User: Which surface does this antibody Fv cover on the putative pterin-4-alpha-carbinolamine dehydratase of Mycobacterium leprae?

Target: MTVLTDEQVDAALLDLNDWKHTDGALCRSIKFPTFLAGIDAVCRVAEHAETKDHHPDIDIRYRTVTFILVTHYADGITKKDITMARDIDRLIGD

Starting design: VH: QITLKESGPTLVKPTQTLTLTCTFSGFSLATSVVIVSWIRQPPGKALEWLALIWKLGSTKNNPSLKSRLTVTKDTSKNQVVLTMTNMDPVDTATYYCAREDITLGLEYWGQGTLVTVSS VL: DIQMTQSPSSLSTSVGDRVTITCRASQGIRNGLAWYQQKPGKAPKLLIYEASSLQSGVASRFSGSGSGTDFTFTISSLQPEDVATYFCQQINRYPQTFGQGTKLEIK

In silico complex, binder last:
């Protein structure tokens, strides 16, 4: 499991425009049109995360959901985080 | 073995509503983490993605057709249903249902059903 | 929407020849591209996913390459059973979109 350098993360984020590299993690916040739309998106992401055994931190504030990705046991961002960010974008379906 | 089969009318008059059913064998809509998509292909033309439904029932429609399309599912019958309102001769196409994987794309397809829209 | 432009629109070549088909996306799609084979009157069959990965049960003469916006599909040695229409699909953004197709025939 290889921790990516800041340069490698920034390069990967060129194709993940809605994600930010902040505080050692990948973060994306989405404001949904309704609270239940946000919960539904979280459920889709959660089921996928279980199949991959790689889970974002999820913060839900009413209609705003924030996904946070880091590989804790590696103490950094890995390719698993980049791949999960792509998968989350597809699961949200925006 | 996973199979999908489309069923419904083959002839529809303009302005009528089309209802197509996709029936699945070899996996369960109730328990599988899968996406079911509808695609159409006018004769001799490119494929067009219409809509999808996720396991928990949320849907996404092609914006070019959005208000005309409704996708629902009945997990007890292992079926997904496409409804398309206000049919027009330009909607004449072969309609497919497919099982989508987020990495692979449209992995399993039904055989397709030709729907002709004419007076 | 992301437009997929495929070329050539048709191709006639001989058994044993190398076949190359290209697909271009109007926006970057990284490796989110699939290739399908469709024979007359049949549903499409997935051949290549993630631009270059061979689907299970697909002959090794089929391959794909590329990333970003420019993608190539190759048949290394054309066989008679490969007569079909081939097309690409991007899966990165909704609506997912398909190339117009390349009709492949044997001389």
């Amino acid at each position: 499991m290889t921790v990516l350098t800041d340069e490698q993360v920034d390069a990967a984020l060129l194709d993940l425009n809605d994600w930010k590299h902040t505080d050692g993690a990948l973060c994306r916040s989405i404001k949904f049109p309704t609270f239940l739309a946000g919960i539904d998106a979280v459920c889709r992401v959660a089921e996928h995360a279980e199949t991959k055994d790689h889970h974002p931190d999820i913060d839900i504030r009413y209609r705003t959901v924030t996904f946070i990705l880091v590989t804790h046991y590696a103490d950094g961002i890995t390719k698993k985080d980049i791949t999960m960010a792509r998968d989350i974008d597809r699961l949200i379906g925006d | 073995q996973i199979t999908l089969k489309e069923s419904g009318p083959t002839l529809v008059k303009p302005t009528q509503t089309l209802t197509l059913t996709c029936t699945f064998s070899g996996f369960s809509l109730a328990t599988s983490v899968v996406i079911v998509s509808w695609i159409r292909q006018p004769p001799g033309k490119a494929l067009e993605w219409l809509a999808l439904i996720w396991k928990l029932g949320s849907t996404k429609n092609n914006p070019s057709l959005k208000s005309r399309l409704t996708v629902t599912k009945d997990t007890s019958k292992n079926q997904v249903v496409l409804t398309m309102t206000n049919m027009d001769p330009v909607d004449t196409a072969t309609y497919y249902c497919a099982r989508e994987d987020i990495t692979l794309g449209l992995e399993y397809w039904g055989q397709g059903t030709l729907v002709t829209v004419s007076s | 929407d992301i437009q997929m432009t495929q070329s050539p629109s048709s191709l006639s070549t001989s058994v044993g020849d190398r076949v190359t088909i290209t697909c271009r996306a109007s926006q970057g799609i990284r490796n989110g591209l699939a290739w399908y084979q469709q024979k007359p009157g049949k549903a499409p069959k997935l051949l290549i996913y993630e631009a270059s990965s061979l689907q299970s049960g697909v002959a090794s003469r089929f391959s794909g390459s590329g990333s970003g916006t420019d993608f190539t599909f190759t048949i290394s040695s054309l066989q008679p059973e490969d007569v079909a229409t081939y097309f690409c699909q991007q899966i990165n953004r909704y609506p997912q979109t398909f190339g117009q197709g390349t009709k492949l025939e044997i001389k």

Model: It covers a charged, mostly helical patch including Arg44, Glu47, His48, Arg86, Arg90 and Leu91, plus the loop residue Gly93. Every structure and binding effect here is computed, not measured. Binder residues are marked HC (heavy chain) or LC (light chain), unmarked residues are the target's, and numbering is sequential along each chain. Each round builds on the best design so far, the reference.

User: Is LC p.Asn92Gln bad news for binding?

Model: No, predicted binding rises slightly, making this the reference. Both amides hydrogen-bond to Arg90; the longer glutamine may reach it more comfortably.

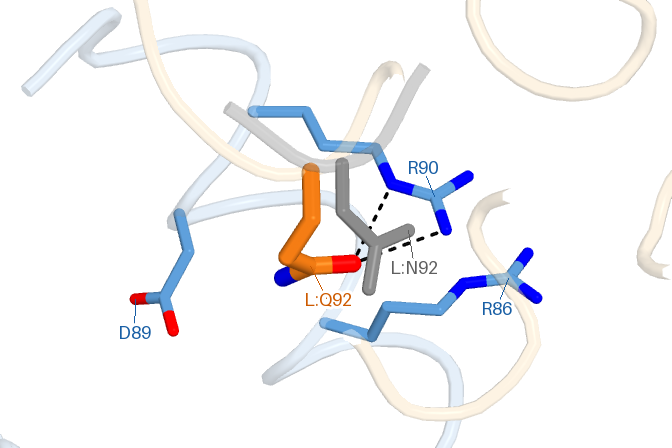
LC p.Asn92Gln near Arg86 and Arg90, with the old side chain gray, the new one orange and target residues blue. Throughout, dashed lines are the polar contacts of just the one model drawn; some don't hold up in repeat predictions, and the text doesn't count them.

User: I need a binder at least as good as the reference. Does HC p.Trp54Phe clear that bar?

Model: Yes, it is predicted to match the reference, which stays. The smaller ring still lies against Arg44 and trades Gly93 for Leu91, so either aromatic seems to fit.

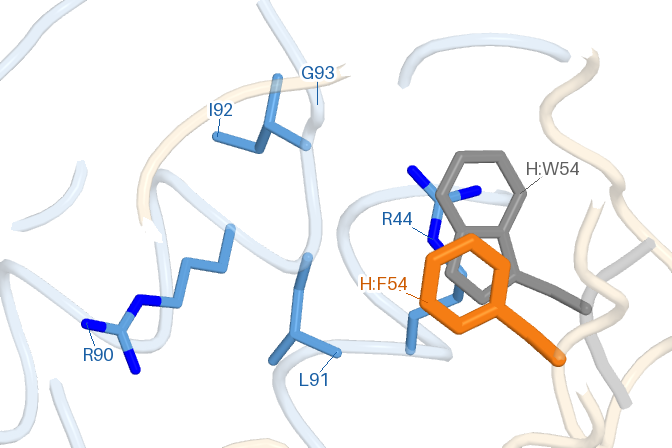
HC p.Trp54Phe beside Arg44, Leu91 and Gly93.

User: HC p.Val33Pro + LC p.Gln92Asn would impair recognition. True?

Model: Not true; modelled recognition stays steady, and the reference stands. Proline rests against Glu47 as valine does, and asparagine keeps the hydrogen bond to Arg90.

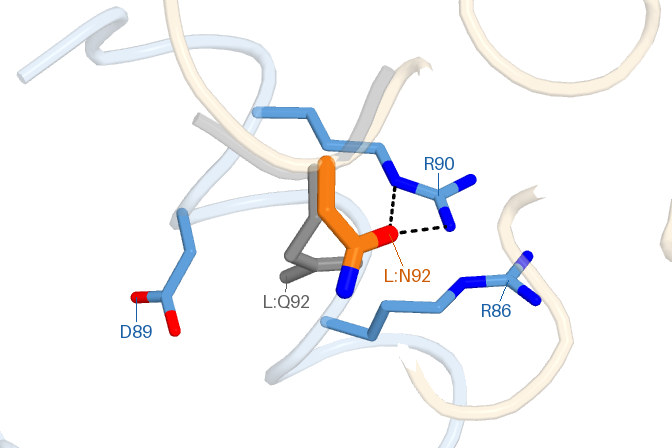
LC p.Gln92Asn near Arg86, Asp89 and Arg90.

User: Does LC p.Asn31Trp + LC p.Gly32Val make the binder less effective?

Model: Yes, far less effective in the prediction. In the reference, LC Asn31 hydrogen-bonds to Arg86 and LC Gly32 grazes Arg90. The variant cannot be placed reliably, so crowding by the added bulk is only a guess.

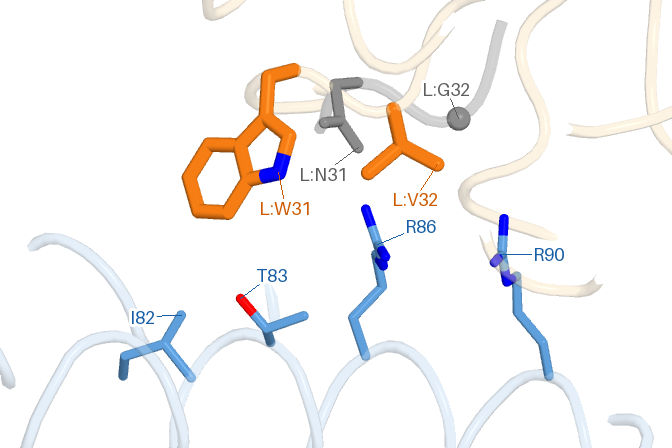
LC p.Asn31Trp + LC p.Gly32Val with Thr83, Arg86 and Arg90.

User: Judge HC p.Val33Pro + HC p.Lys55Ser + HC p.Lys60Glu + LC p.Ile91Tyr: does binding drop?

Model: No, predicted binding climbs, and all four carry forward. HC Pro33 touches Thr51 as well as Glu47, and HC Ser55 replaces a salt bridge to Glu47 with a hydrogen bond. HC Glu60 gives up lysine's hold on Gly93, while LC Tyr91 lies against Arg90 as isoleucine does. Aromatic rings often suit arginine, but no single substitution can take the credit.

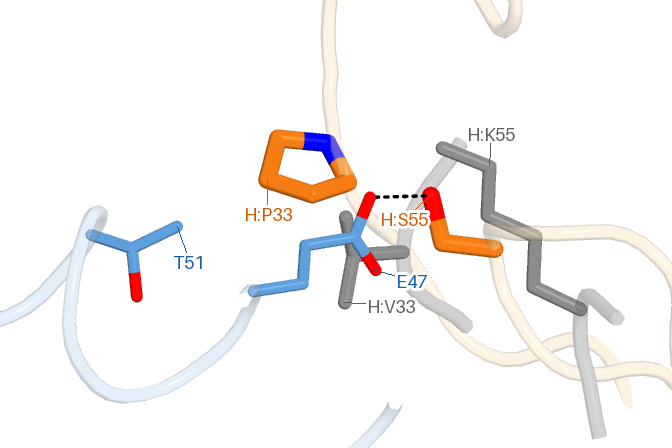
HC p.Val33Pro + HC p.Lys55Ser beside Glu47 and Thr51.

User: Frankly, is LC p.Asn31Ile bad news?

Model: No, the prediction is neutral, and the reference stays. A hydrogen bond, to Arg90 in this reference, gives way to packing against Arg86, perhaps an even trade.

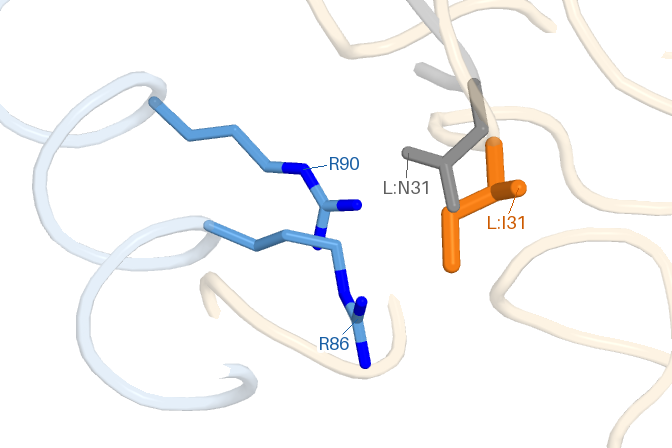
LC p.Asn31Ile beside Arg86 and Arg90.

User: Is HC p.Pro33Asn + HC p.Ser55Glu + HC p.Leu56His + HC p.Ile102Arg at least as good as the reference?

Model: No, it is predicted to fall far short, with no dependable binding arrangement. In the reference, the first three positions meet Glu47, and HC Ile102 sits against Asp87, Arg90 and Leu91. Glutamate near Glu47 and arginine near Arg90 could both be repelled, though the cause is uncertain.

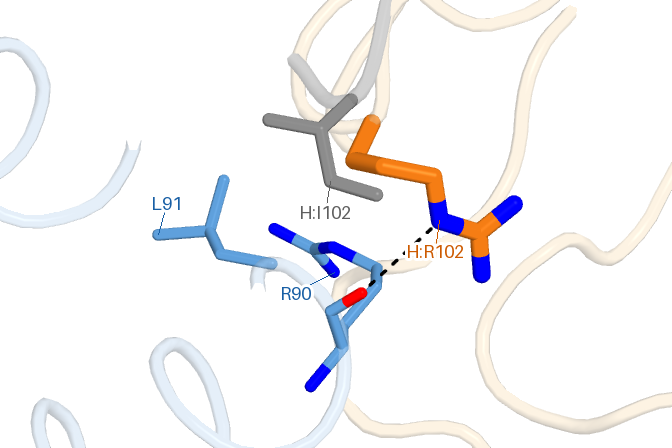
HC p.Ile102Arg near Arg90 and Leu91, with the old binder overlaid on the new pose.

User: HC p.Thr103Val + LC p.Glu50Asp + LC p.Arg93His + LC p.Tyr94Asn would impair recognition. True?

Model: Not true; computed recognition holds, and the reference is unchanged. HC Val103, like threonine, only brushes the target. LC Asp50 keeps the Arg90 salt bridge and adds one to Arg86. LC His93 and LC Asn94 hydrogen-bond to the backbones of Asp94 and Gly93, where their predecessors simply pack. These extra bonds bring no evident gain.

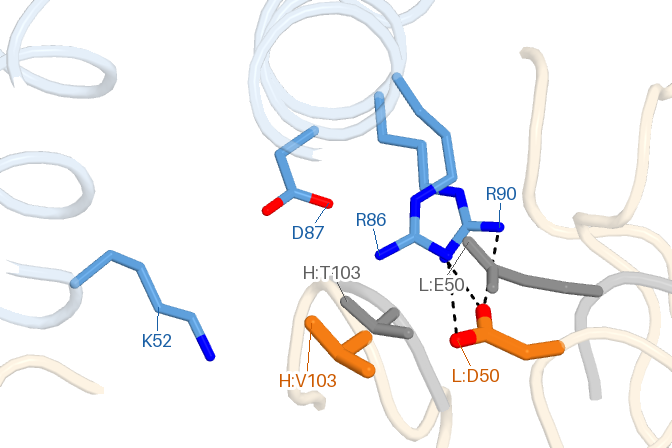
LC p.Glu50Asp + HC p.Thr103Val near Lys52, Arg86, Asp87 and Arg90.

User: Does HC p.Ile102Val + LC p.Gln55Tyr render the binder less effective?

Model: Yes, less effective as modelled. Valine keeps isoleucine's contacts and adds His48, and neither residue at LC 55 steadily touches the target. HC Trp54 loses Leu91 and LC Glu50 nears the like-charged Asp87, but the contacts do not identify the responsible substitution.

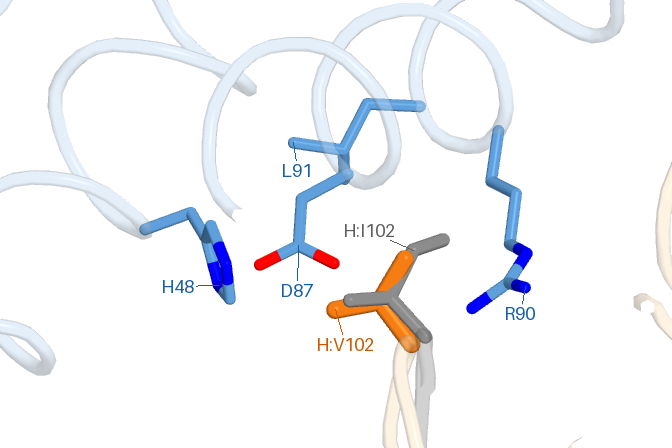
HC p.Ile102Val among His48, Asp87, Arg90 and Leu91.

User: Judge HC p.Ser55Lys: does binding drop?

Model: No, predicted binding holds steady, and serine stays. Lysine restores the Glu47 salt bridge in place of a hydrogen bond, but HC Pro33 loses Glu47 and Thr51, possibly cancelling any benefit.

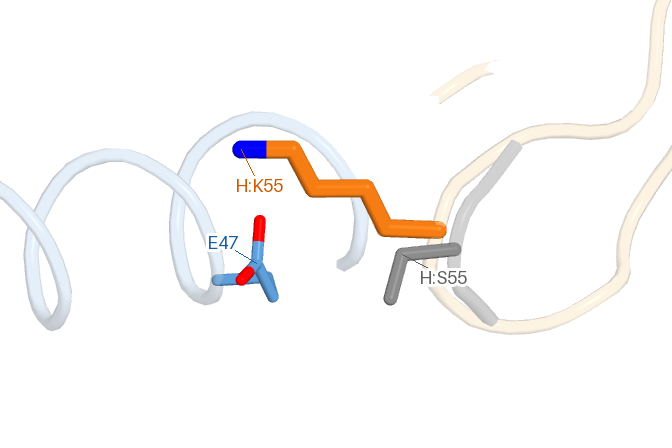
HC p.Ser55Lys beside Glu47.

User: Is HC p.Trp54Phe + HC p.Ile102Val bad news for binding?

Model: No, predicted binding rises, and both join the reference. Phenylalanine keeps Arg44 and Leu91, valine again adds His48, and Arg44 gains a hydrogen bond from HC Ser58 and a salt bridge from HC Glu60. Neither substitution's earlier round shows a gain, so their value seems to depend on the surrounding residues.

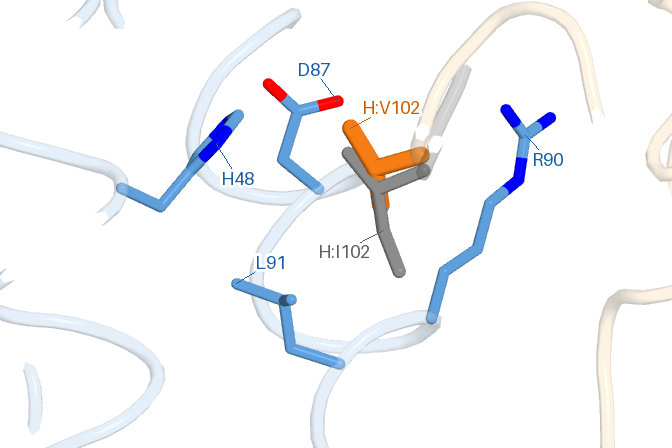
HC p.Ile102Val with His48, Asp87, Arg90 and Leu91.

User: Does HC p.Pro33Thr + HC p.Ser55Asn + HC p.Val102Asn + LC p.Tyr91Trp clear the bar this reference sets?

Model: No, it falls far short in the prediction. HC Thr33, HC Asn55 and LC Trp91 keep their predecessors' partners, but HC Asn102 leaves His48, Asp87, Arg90 and Leu91 for Lys52, and HC Leu104 moves in. A polar side chain probably suits that site poorly, though this round does not isolate it.

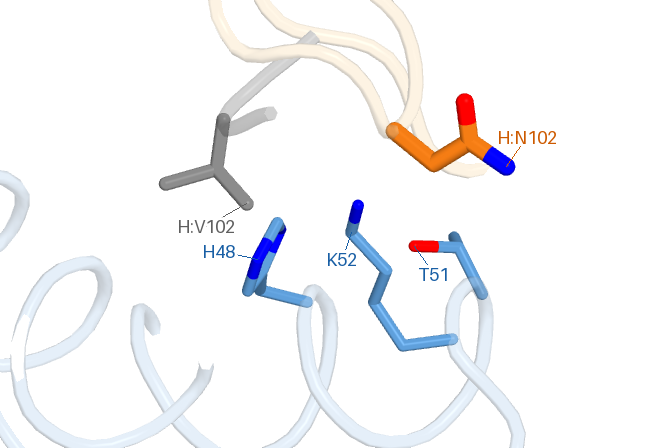
HC p.Val102Asn near His48, Thr51 and Lys52, with the old binder overlaid on the new pose.

User: HC p.Thr103Tyr + LC p.Arg93His would impair recognition. True?

Model: True, modelled recognition is badly impaired. Tyrosine swaps threonine's hydrogen bond to Arg86 for contacts with His48 and Lys52, while HC Pro33, HC Phe54 and HC Leu56 each lose some packing. Histidine loses Gly93 but bonds to Asp94, as in its earlier neutral round, so the bulky tyrosine is the likelier cause.

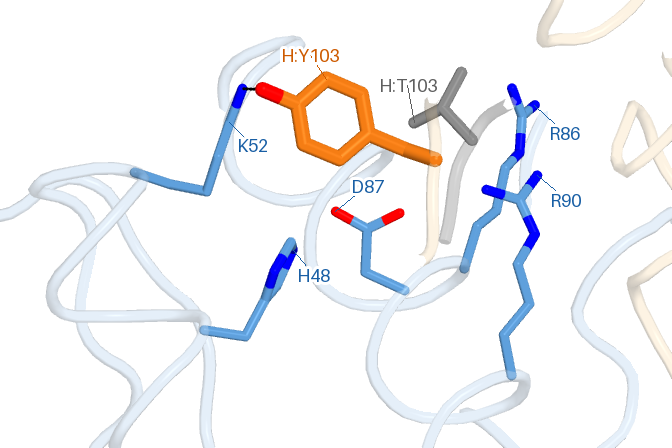
HC p.Thr103Tyr among His48, Lys52 and Arg86.

User: Does HC p.Thr59Lys + LC p.Asn31Ile make the binder less effective?

Model: No, it is predicted to be more effective and becomes the reference. Where threonine only skims Arg44, HC Lys59 hydrogen-bonds to it through its own backbone. LC Ile31 again trades an Arg90 bond for packing on Arg86, and the backbones of HC Ser55 and HC Leu56 now bond to Glu47. Isoleucine alone is neutral earlier, suggesting that lysine, or the pairing, helps seat this HC loop.

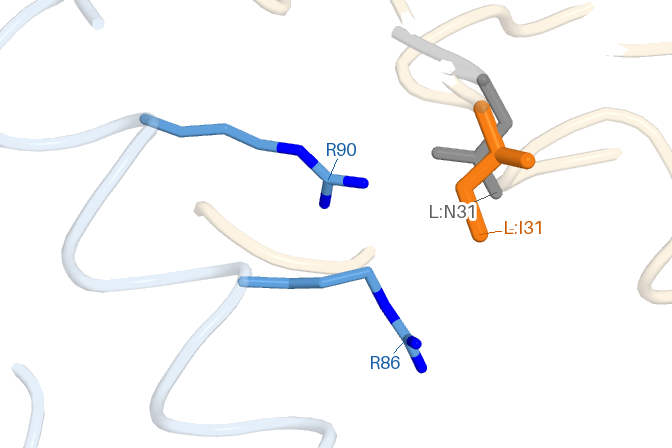
LC p.Asn31Ile with Arg86 and Arg90.

User: Judge HC p.Thr103Asn + LC p.Glu50Gln: does binding drop?

Model: Yes, computed binding drops. Asparagine keeps the hydrogen bond to Asp87, but uncharged glutamine forfeits salt bridges to Arg86 and Arg90, probably the costlier change.

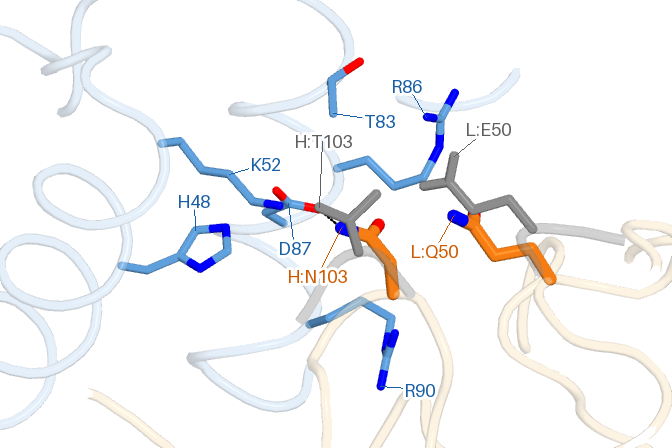
HC p.Thr103Asn + LC p.Glu50Gln near Arg86, Asp87 and Arg90.

User: Is HC p.Glu60Lys + HC p.Val102Ile bad news?

Model: Yes, predicted binding suffers greatly. Lysine puts a positive charge beside Arg44 where glutamate forms a salt bridge. Isoleucine keeps valine's contacts, though HC Phe54 loses Glu47 and Leu91. Repulsion and altered packing may both contribute.

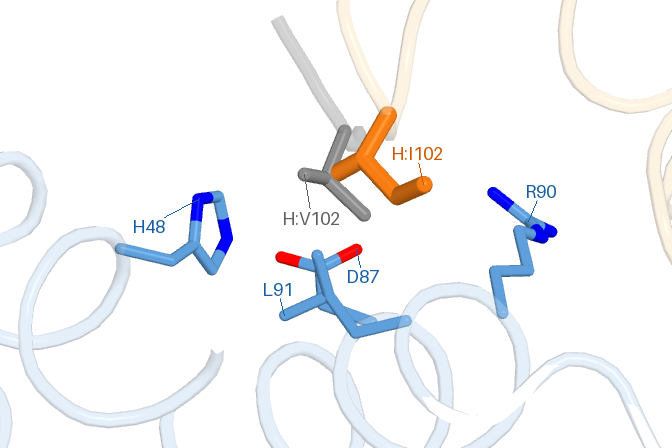
HC p.Val102Ile among His48, Asp87, Arg90 and Leu91.

User: Which design comes out best, and what does this target want?

Model: The round fourteen design, predicted to bind far better than the start, carries HC p.Val33Pro + HC p.Trp54Phe + HC p.Lys55Ser + HC p.Thr59Lys + HC p.Lys60Glu + HC p.Ile102Val + LC p.Asn31Ile + LC p.Ile91Tyr + LC p.Asn92Gln.

Its sequence: VH: QITLKESGPTLVKPTQTLTLTCTFSGFSLATSPVIVSWIRQPPGKALEWLALIFSLGSKENNPSLKSRLTVTKDTSKNQVVLTMTNMDPVDTATYYCAREDVTLGLEYWGQGTLVTVSS VL: DIQMTQSPSSLSTSVGDRVTITCRASQGIRIGLAWYQQKPGKAPKLLIYEASSLQSGVASRFSGSGSGTDFTFTISSLQPEDVATYFCQQYQRYPQTFGQGTKLEIK

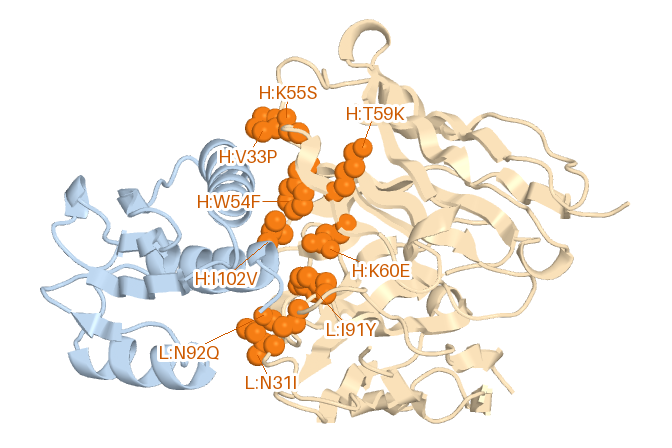
The final complex, with the target pale blue, the binder pale orange and side chains that differ from the start as orange spheres.

The predictions favor acidic side chains facing the target's arginines: HC Glu60 at Arg44, and LC Glu50 at Arg86 and Arg90. They favor a compact hydrophobic residue at HC 102, against His48, Arg90 and Leu91, with valine doing best alongside HC Phe54. LC Tyr91 and LC Gln92 offer Arg90 a ring and an amide, while Glu47 takes packing from HC Pro33 and hydrogen bonds from the loop around HC Ser55, with no apparent need for a salt bridge.

The cautions are inferred from combined substitutions: avoid polar or charged residues at HC 102, a large ring at HC 103, added bulk at LC 31 and 32 together, loss of the charge at LC 50, and lysine at HC 60 once that position faces Arg44.